User: How does this 63-residue minibinder sit on its target, a bacterial sugar 3,4-ketoisomerase QdtA cupin domain-containing protein?

Target: MEWHAHRFHEDARRRGFYDIIPGLPGEMNFSHMPTGVICGLHMHKQHTDYFSVAKGSILMRLIYEDGHPEEKFVVSEYTRQTIIIPPGVWHGYKALEPTVLIFYINQKFDITDELRRSTQPEDWTMEIK

Starting design: MKEIILTAKELAKYLRADGLMPKKIETSQEFEEAVEEVFKKLGMKSEDELLEYADKKRKKEFQ

Predicted structure:
Amino acid sequence: MEWHAHRFHEDARRRGFYDIIPGLPGEMNFSHMPTGVICGLHMHKQHTDYFSVAKGSILMRLIYEDGHPEEKFVVSEYTRQTIIIPPGVWHGYKALEPTVLIFYINQKFDITDELRRSTQPEDWTMEIK
Amino acid sequence: MKEIILTAKELAKYLRADGLMPKKIETSQEFEEAVEEVFKKLGMKSEDELLEYADKKRKKEFQ
Repeated sequence: MEWHAHRFHEDARRRGFYDIIPGLPGEMNFSHMPTGVICGLHMHKQHTDYFSVAKGSILMRLIYEDGHPEEKFVVSEYTRQTIIIPPGVWHGYKALEPTVLIFYINQKFDITDELRRSTQPEDWTMEIK
Repeated sequence: MKEIILTAKELAKYLRADGLMPKKIETSQEFEEAVEEVFKKLGMKSEDELLEYADKKRKKEFQ
């Protein structure tokens, strides 16, 4: 038996537990998010992202560069499905209640392959424009 | 509406030029910790403000 320490970070926006399973090709993480916390919009061109809600709920936004309409939907602990986001899709989420979010990227972090995009506060509602 | 897009590397580059980022960032956790320290130092409330700050630096570099 051996122990593996989580990489831990805590601030006003989250309590994050990173790289919790050693030996994976990617990075398995989870975080506690207070109500109203927004993450995104982010994109990777070389990675697939996986999101699952273990507790609470999020509003997920997906933005496509190929002209497909923006998708907005709620994911909760009762959804019992993992969101699989392929490379090249913008994604972000807002915690609608206190939430535990599990997220996996299928490759190690690459600072050159993470794009960040600014948003407007009014875009984080269920209304699709 | 002004939209700003930057890579995490560009963001780190422009923040590092002002002494706001460490020289080496290898993990996603290290990057997010460094960003949070910038929020504290500059009184920022959102990633959008951070992107605006870095974008202003990028624009001056190309003038």

Advisor: The binder's Ile4, Leu6, Ala8 and Lys9 make backbone hydrogen bonds along the target stretch from Ile111 to Ser118. Its second helix lies across target Arg7, His9, Arg14, Tyr18 and Phe109, and its third meets target His42 and Arg116 through Thr119. All structures and outcomes here are computed, reflecting modelled interface quality without experimental support.

User: What does Lys9→Ser do in the binder?

Advisor: Predicted affinity rises, and Ser9 is carried forward. In the first helix, either residue makes a backbone hydrogen bond to target Ile111 and rests against Ile111 and Thr112. The unchanged contacts leave the gain unexplained.

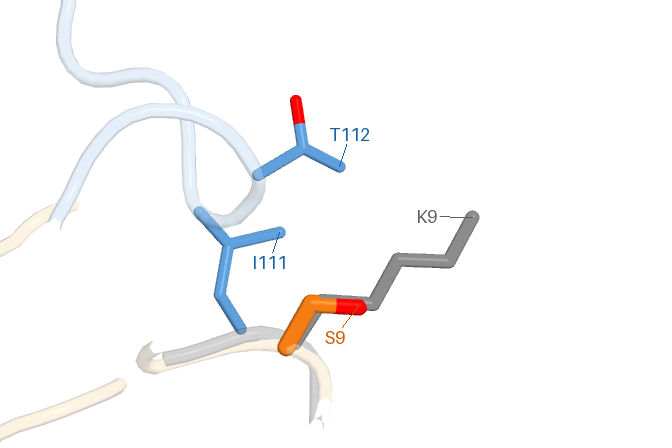
Lys9→Ser, with the old side chain gray, the new one orange, and target Ile111 and Thr112 blue. In every panel, a dashed line is a polar contact in that particular model; the text counts only contacts that most of the models share.

User: And Glu47→Gln?

Advisor: Predicted binding stays about level, so Glu47 remains. This third-helix glutamate forms a salt bridge with target Arg116 and a hydrogen bond to His42. Neutral glutamine hydrogen-bonds to both and to the backbone of target Gly40 and Leu41, perhaps offsetting the lost charge pair.

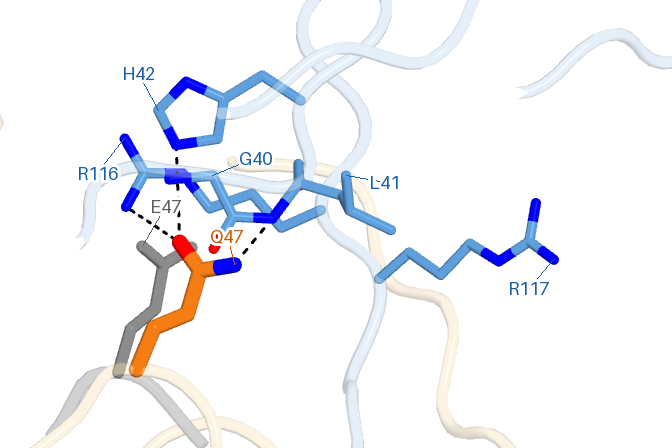
Glu47→Gln beside target Gly40, Leu41, His42 and Arg116.

User: How does Thr7→Lys/Ser9→Trp fare?

Advisor: It is a large predicted loss, and neither edit is kept. Binder Thr7, on the strand, only grazes the target, while Ser9 sits against target Ile111 and Thr112. The variant cannot be placed reliably, so its contacts are unknown. Tryptophan may be too bulky there, but the lysine could also be responsible.

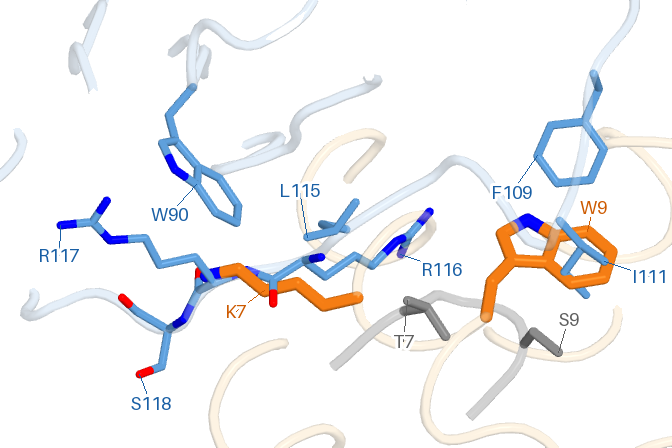
Thr7→Lys/Ser9→Trp laid onto the earlier pose, with target Phe109, Ile111, Leu115 and Arg116.

User: What about Leu6→Glu/Gln29→Asp?

Advisor: This variant is expected to be a much weaker binder and is dropped. Binder Leu6 pairs with the backbone of target Arg116, and Gln29, in the second helix, touches target Arg7 and Tyr18 while hydrogen-bonding to the Phe8 backbone. With the two acidic replacements, no dependable binding arrangement emerges, and their effects cannot be separated.

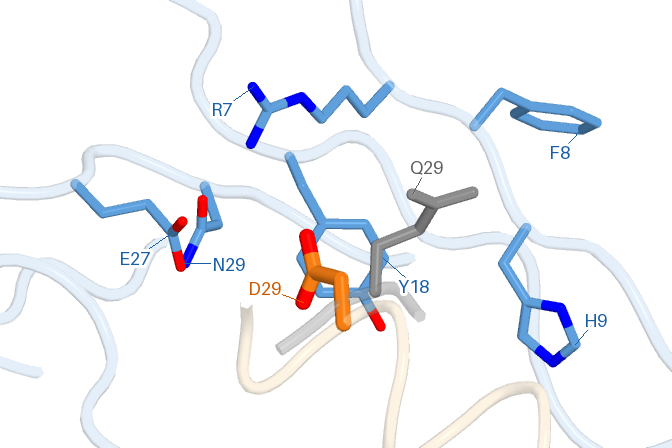
Gln29→Asp laid onto the earlier pose, near target Arg7, Phe8 and Tyr18.

User: Does Ala12→Ser change anything?

Advisor: Predicted affinity hardly moves, and Ala12 stays. Either residue only brushes target Ile111 from the first helix, so the added hydroxyl seems to have little to engage.

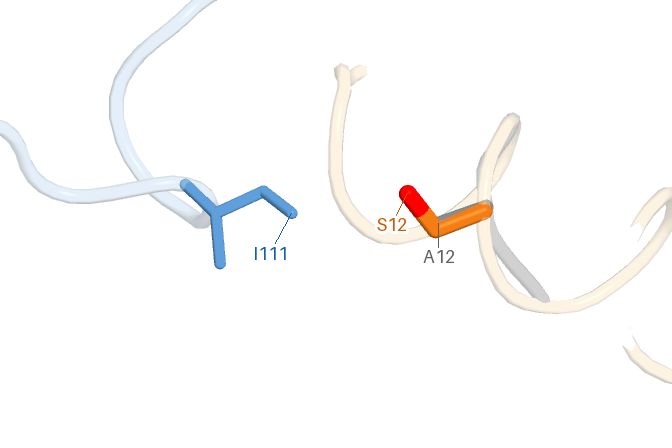
Ala12→Ser beside target Ile111.

User: What happens with Asp48→Tyr?

Advisor: The prediction is about the same, leaving Asp48 in place. In the third helix, aspartate hydrogen-bonds to the side chain and backbone of target Thr119, whereas tyrosine leans on target Ser118. Binder Glu47 and Leu51 also lose some packing. The ring's new contact may compensate for these losses.

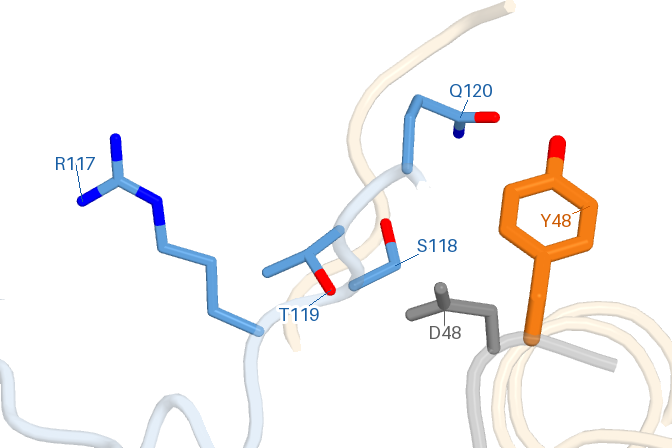
Asp48→Tyr with target Arg117, Ser118, Thr119 and Gln120.

User: And Leu6→Phe?

Advisor: This edit is predicted to strengthen binding and joins the best design so far. The strand keeps its backbone hydrogen bond with target Arg116 and gains no contact that explains the result. The larger ring might steady the binder's own fold, though that is conjecture.

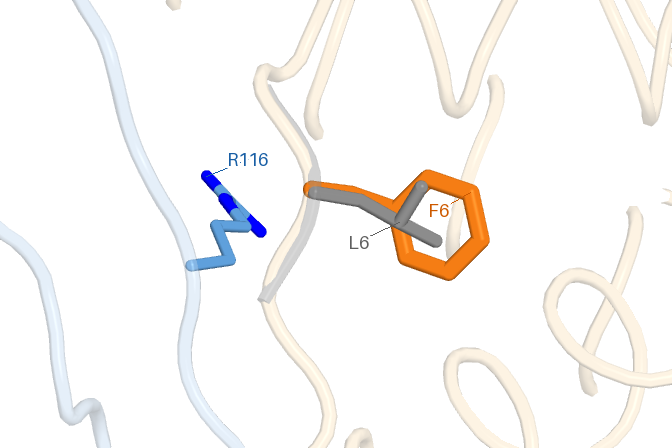
Leu6→Phe beside target Arg116.

User: How about Ile4→Thr/Glu26→Pro?

Advisor: Predicted affinity falls sharply, so both loop edits are discarded. Thr4 keeps the backbone bonds to target Ser118 and adds a side-chain hydrogen bond, while Pro26 gives up a faint contact with target Phe109. Binder Ile5 gains packing against target Leu115, but binder Ala8 loses its packing with target Glu114, as do Ser9 and Ile25 with target Ile111. This suggests a shifted fit, which either edit could cause.

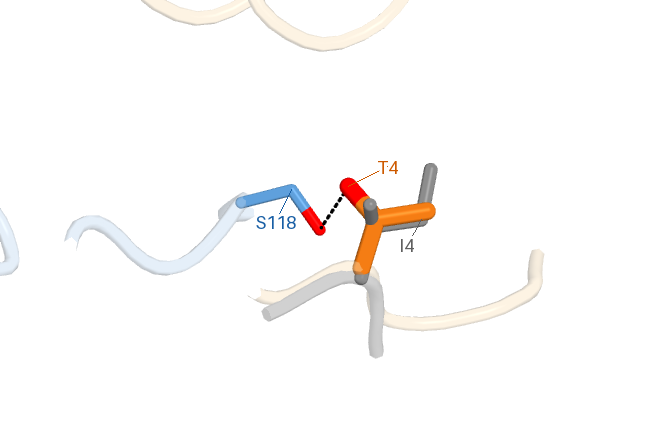
Ile4→Thr beside target Ser118.

User: What does Glu36→His do?

Advisor: Expected binding is essentially unchanged, and Glu36 is retained. Both residues lie against target His9 and Asp11 from the second helix. Histidine removes a negative charge close to Asp11 but also the salt bridge with target Arg13, and the two effects plausibly cancel.

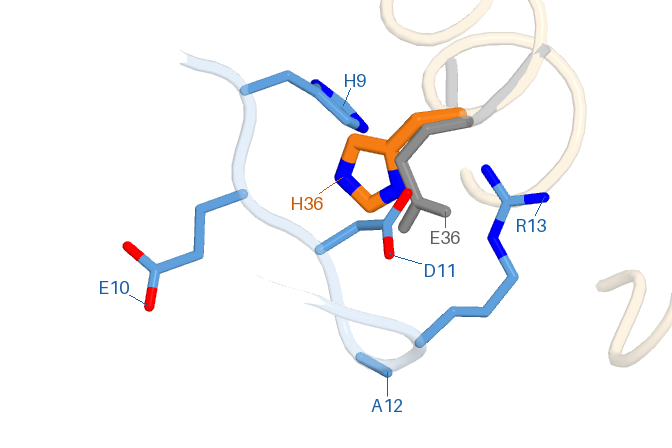
Glu36→His near target His9, Asp11 and Arg13.

User: And Glu47→Tyr?

Advisor: It is predicted to weaken binding and is set aside. Tyrosine touches and hydrogen-bonds to target Arg116, but lacks the salt bridge and the bond to target His42. Contacts also shift at binder Glu32 and Asp48. Since glutamine gives up the charge without penalty, the missing His42 bond or the ring's bulk is the likelier cause.

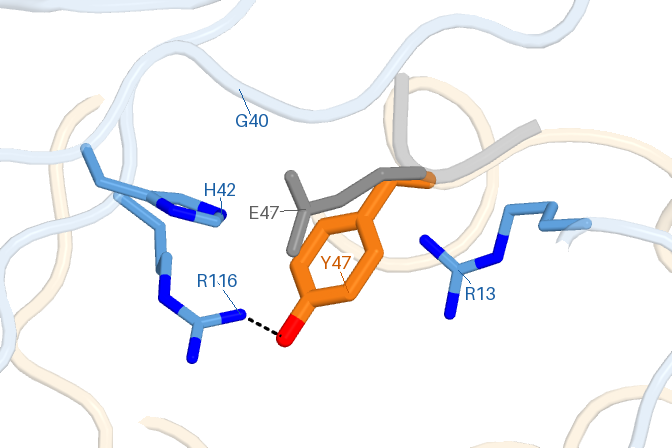
Glu47→Tyr among target Arg13, Gly40, His42 and Arg116.

User: What comes of Ile5→Met/Phe31→His?

Advisor: A steep predicted loss follows, and neither is adopted. On the strand, Met5 retains isoleucine's contacts with target Trp90 and Arg117. In the second helix, Phe31 nestles against target Phe109, Ile111 and Arg116, whereas His31 packs only against Phe109 and hydrogen-bonds to Arg116. A polar ring may suit this largely hydrophobic patch poorly, although methionine could share the blame.

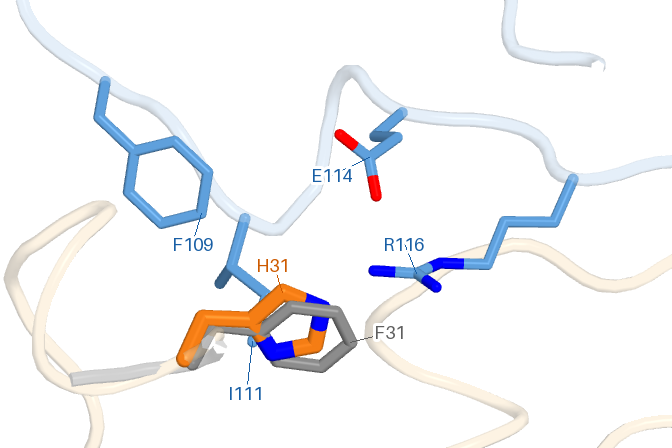
Phe31→His with target Phe109, Ile111 and Arg116.

User: How does Phe31→Leu/Asp55→Glu compare?

Advisor: It is expected to be a stronger binder, and both edits are carried forward. Leu31 keeps the contact with target Phe109 but not those with Ile111 and Arg116, and binder Glu36 loses its packing against target His9. Position 55, in the third helix, has no lasting target contact either way. These changes do not explain the gain, and neither edit can take sole credit.

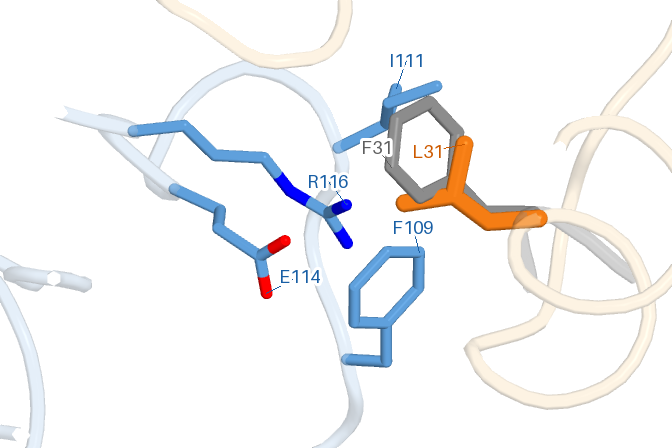
Phe31→Leu with target Phe109, Ile111 and Arg116.

User: What about Ser9→Ile/Glu47→Gln?

Advisor: Predicted affinity falls a long way, and the best design so far stands. The variant has no trustworthy placement, so the fate of the contacts with target Ile111, Thr112, His42 and Arg116 is unknown. Gln47 alone is neutral in an earlier design, which casts suspicion on the branched Ile9 without proving it responsible.

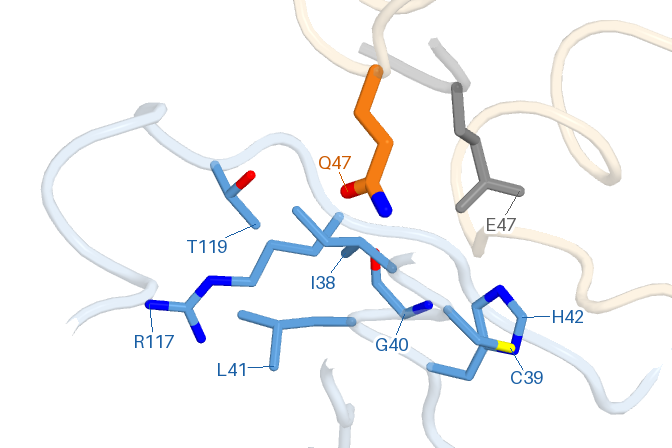
Glu47→Gln laid onto the earlier pose, near target Gly40, Leu41 and His42.

User: And Ala8→Trp/Glu32→Asp?

Advisor: The pair gives a predicted gain and enters the best design so far. In the first helix, Trp8 keeps alanine's backbone bond and packing with target Glu114 and also reaches Ile111. In the second, the shorter Asp32 retains the salt bridge to target Arg14, loses the one to Arg116, and avoids the like charge of Glu114. It also meets target His9 and hydrogen-bonds to Tyr18 and, through its backbone, Arg13.

Binder Ser9 loses its contacts, while Thr7, Ile25 and Ser28 gain packing against target Leu115, Phe109 and Tyr18, respectively. Either edit, or both, may drive the improvement.

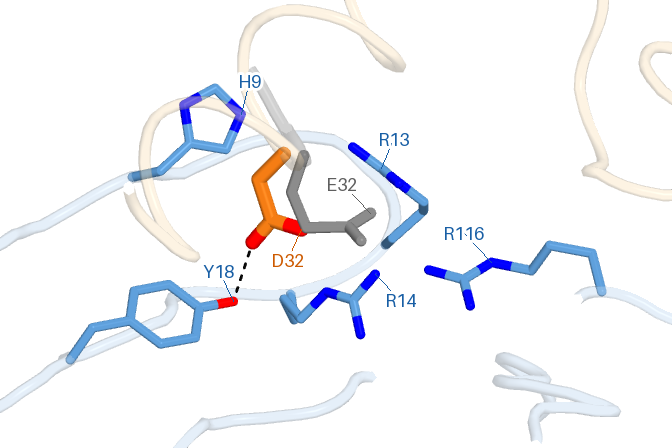
Glu32→Asp among target His9, Arg13, Arg14, Tyr18 and Arg116.

User: What does Ile5→Val/Glu33→Gln do?

Advisor: Predicted affinity holds steady, so neither is taken up. Val5 still lies against target Trp90 and Arg117, and Gln33, in the second helix, still touches target His9. These contacts apparently tolerate a smaller branched residue and the loss of a charge.

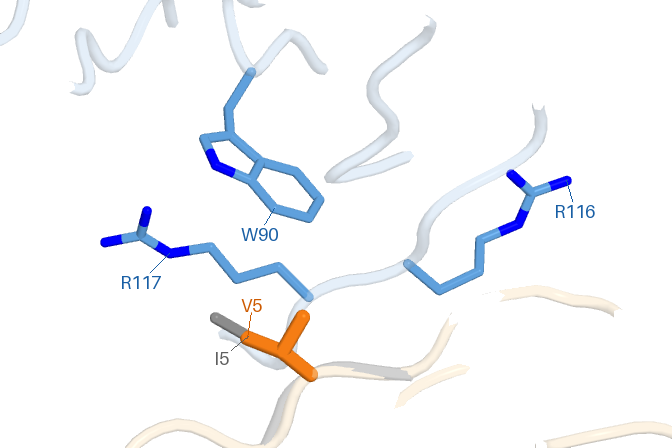
Ile5→Val near target Trp90, Arg116 and Arg117.

User: And Met1→Gln/Phe6→Tyr?

Advisor: The variant is expected to be a weaker binder and is not kept. At the binder's tip, Gln1 loses a glancing contact with target Gln120, while Tyr6 preserves the backbone bond to target Arg116. Binder Leu11 and Phe39 gain packing, but Ile25 and Leu31 lose it with target Phe109 and Ile111, respectively, and binder Asp32 loses its bond to target Arg13. The added hydroxyl might disturb the fit, but its effect is not isolated.

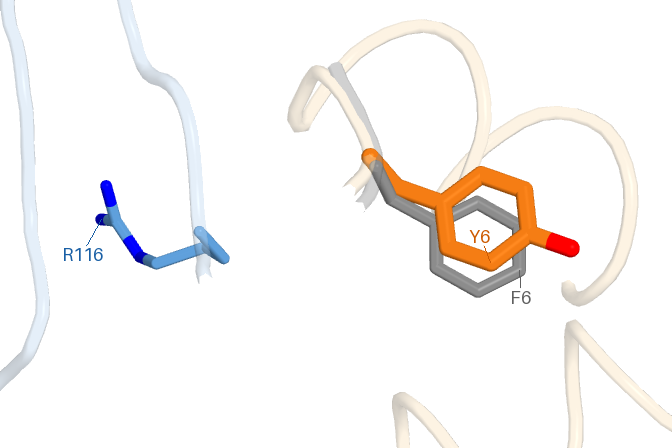
Phe6→Tyr beside target Arg116.

User: Which design is best overall?

Advisor: The one carrying Leu6→Phe/Ala8→Trp/Lys9→Ser/Phe31→Leu/Glu32→Asp/Asp55→Glu. It is predicted to bind far more strongly than the start, with a confidently modelled interface.

Final design: MKEIIFTWSELAKYLRADGLMPKKIETSQELDEAVEEVFKKLGMKSEDELLEYAEKKRKKEFQ

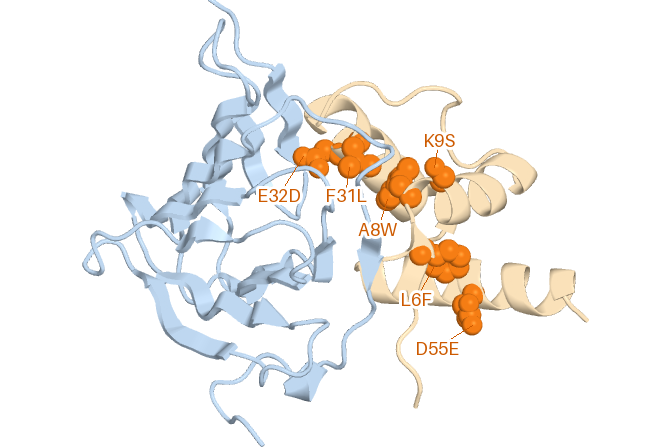
The final complex, with the target pale blue, the binder pale orange, and side chains that differ from the start as orange spheres.

User: What does this target want from a binder?

Advisor: The predictions favor backbone pairing from binder positions 4, 6 and 8 to target Ser118, Arg116 and Glu114. Along that stretch, they favor phenylalanine at 6, a small serine at 9, and a branched hydrophobic residue at 5 against target Trp90 and Arg117.

They also favor nonpolar cover for target Phe109 and Ile111, supplied by binder Trp8, Ile25 and Leu31, the last touching both in the final design. A short acid at binder position 32 suits target Arg14 and Tyr18. The support for Trp8, Leu31 and Asp32 comes only from paired edits. At binder position 47, glutamate or glutamine links target His42 and Arg116, while positions 12, 36 and 48 tolerate the replacements tried.

The predictions argue against tyrosine at binder position 47. More tentatively, because other edits accompany them, they disfavor tryptophan or isoleucine at 9, glutamate or tyrosine at 6, proline at 26 and histidine at 31.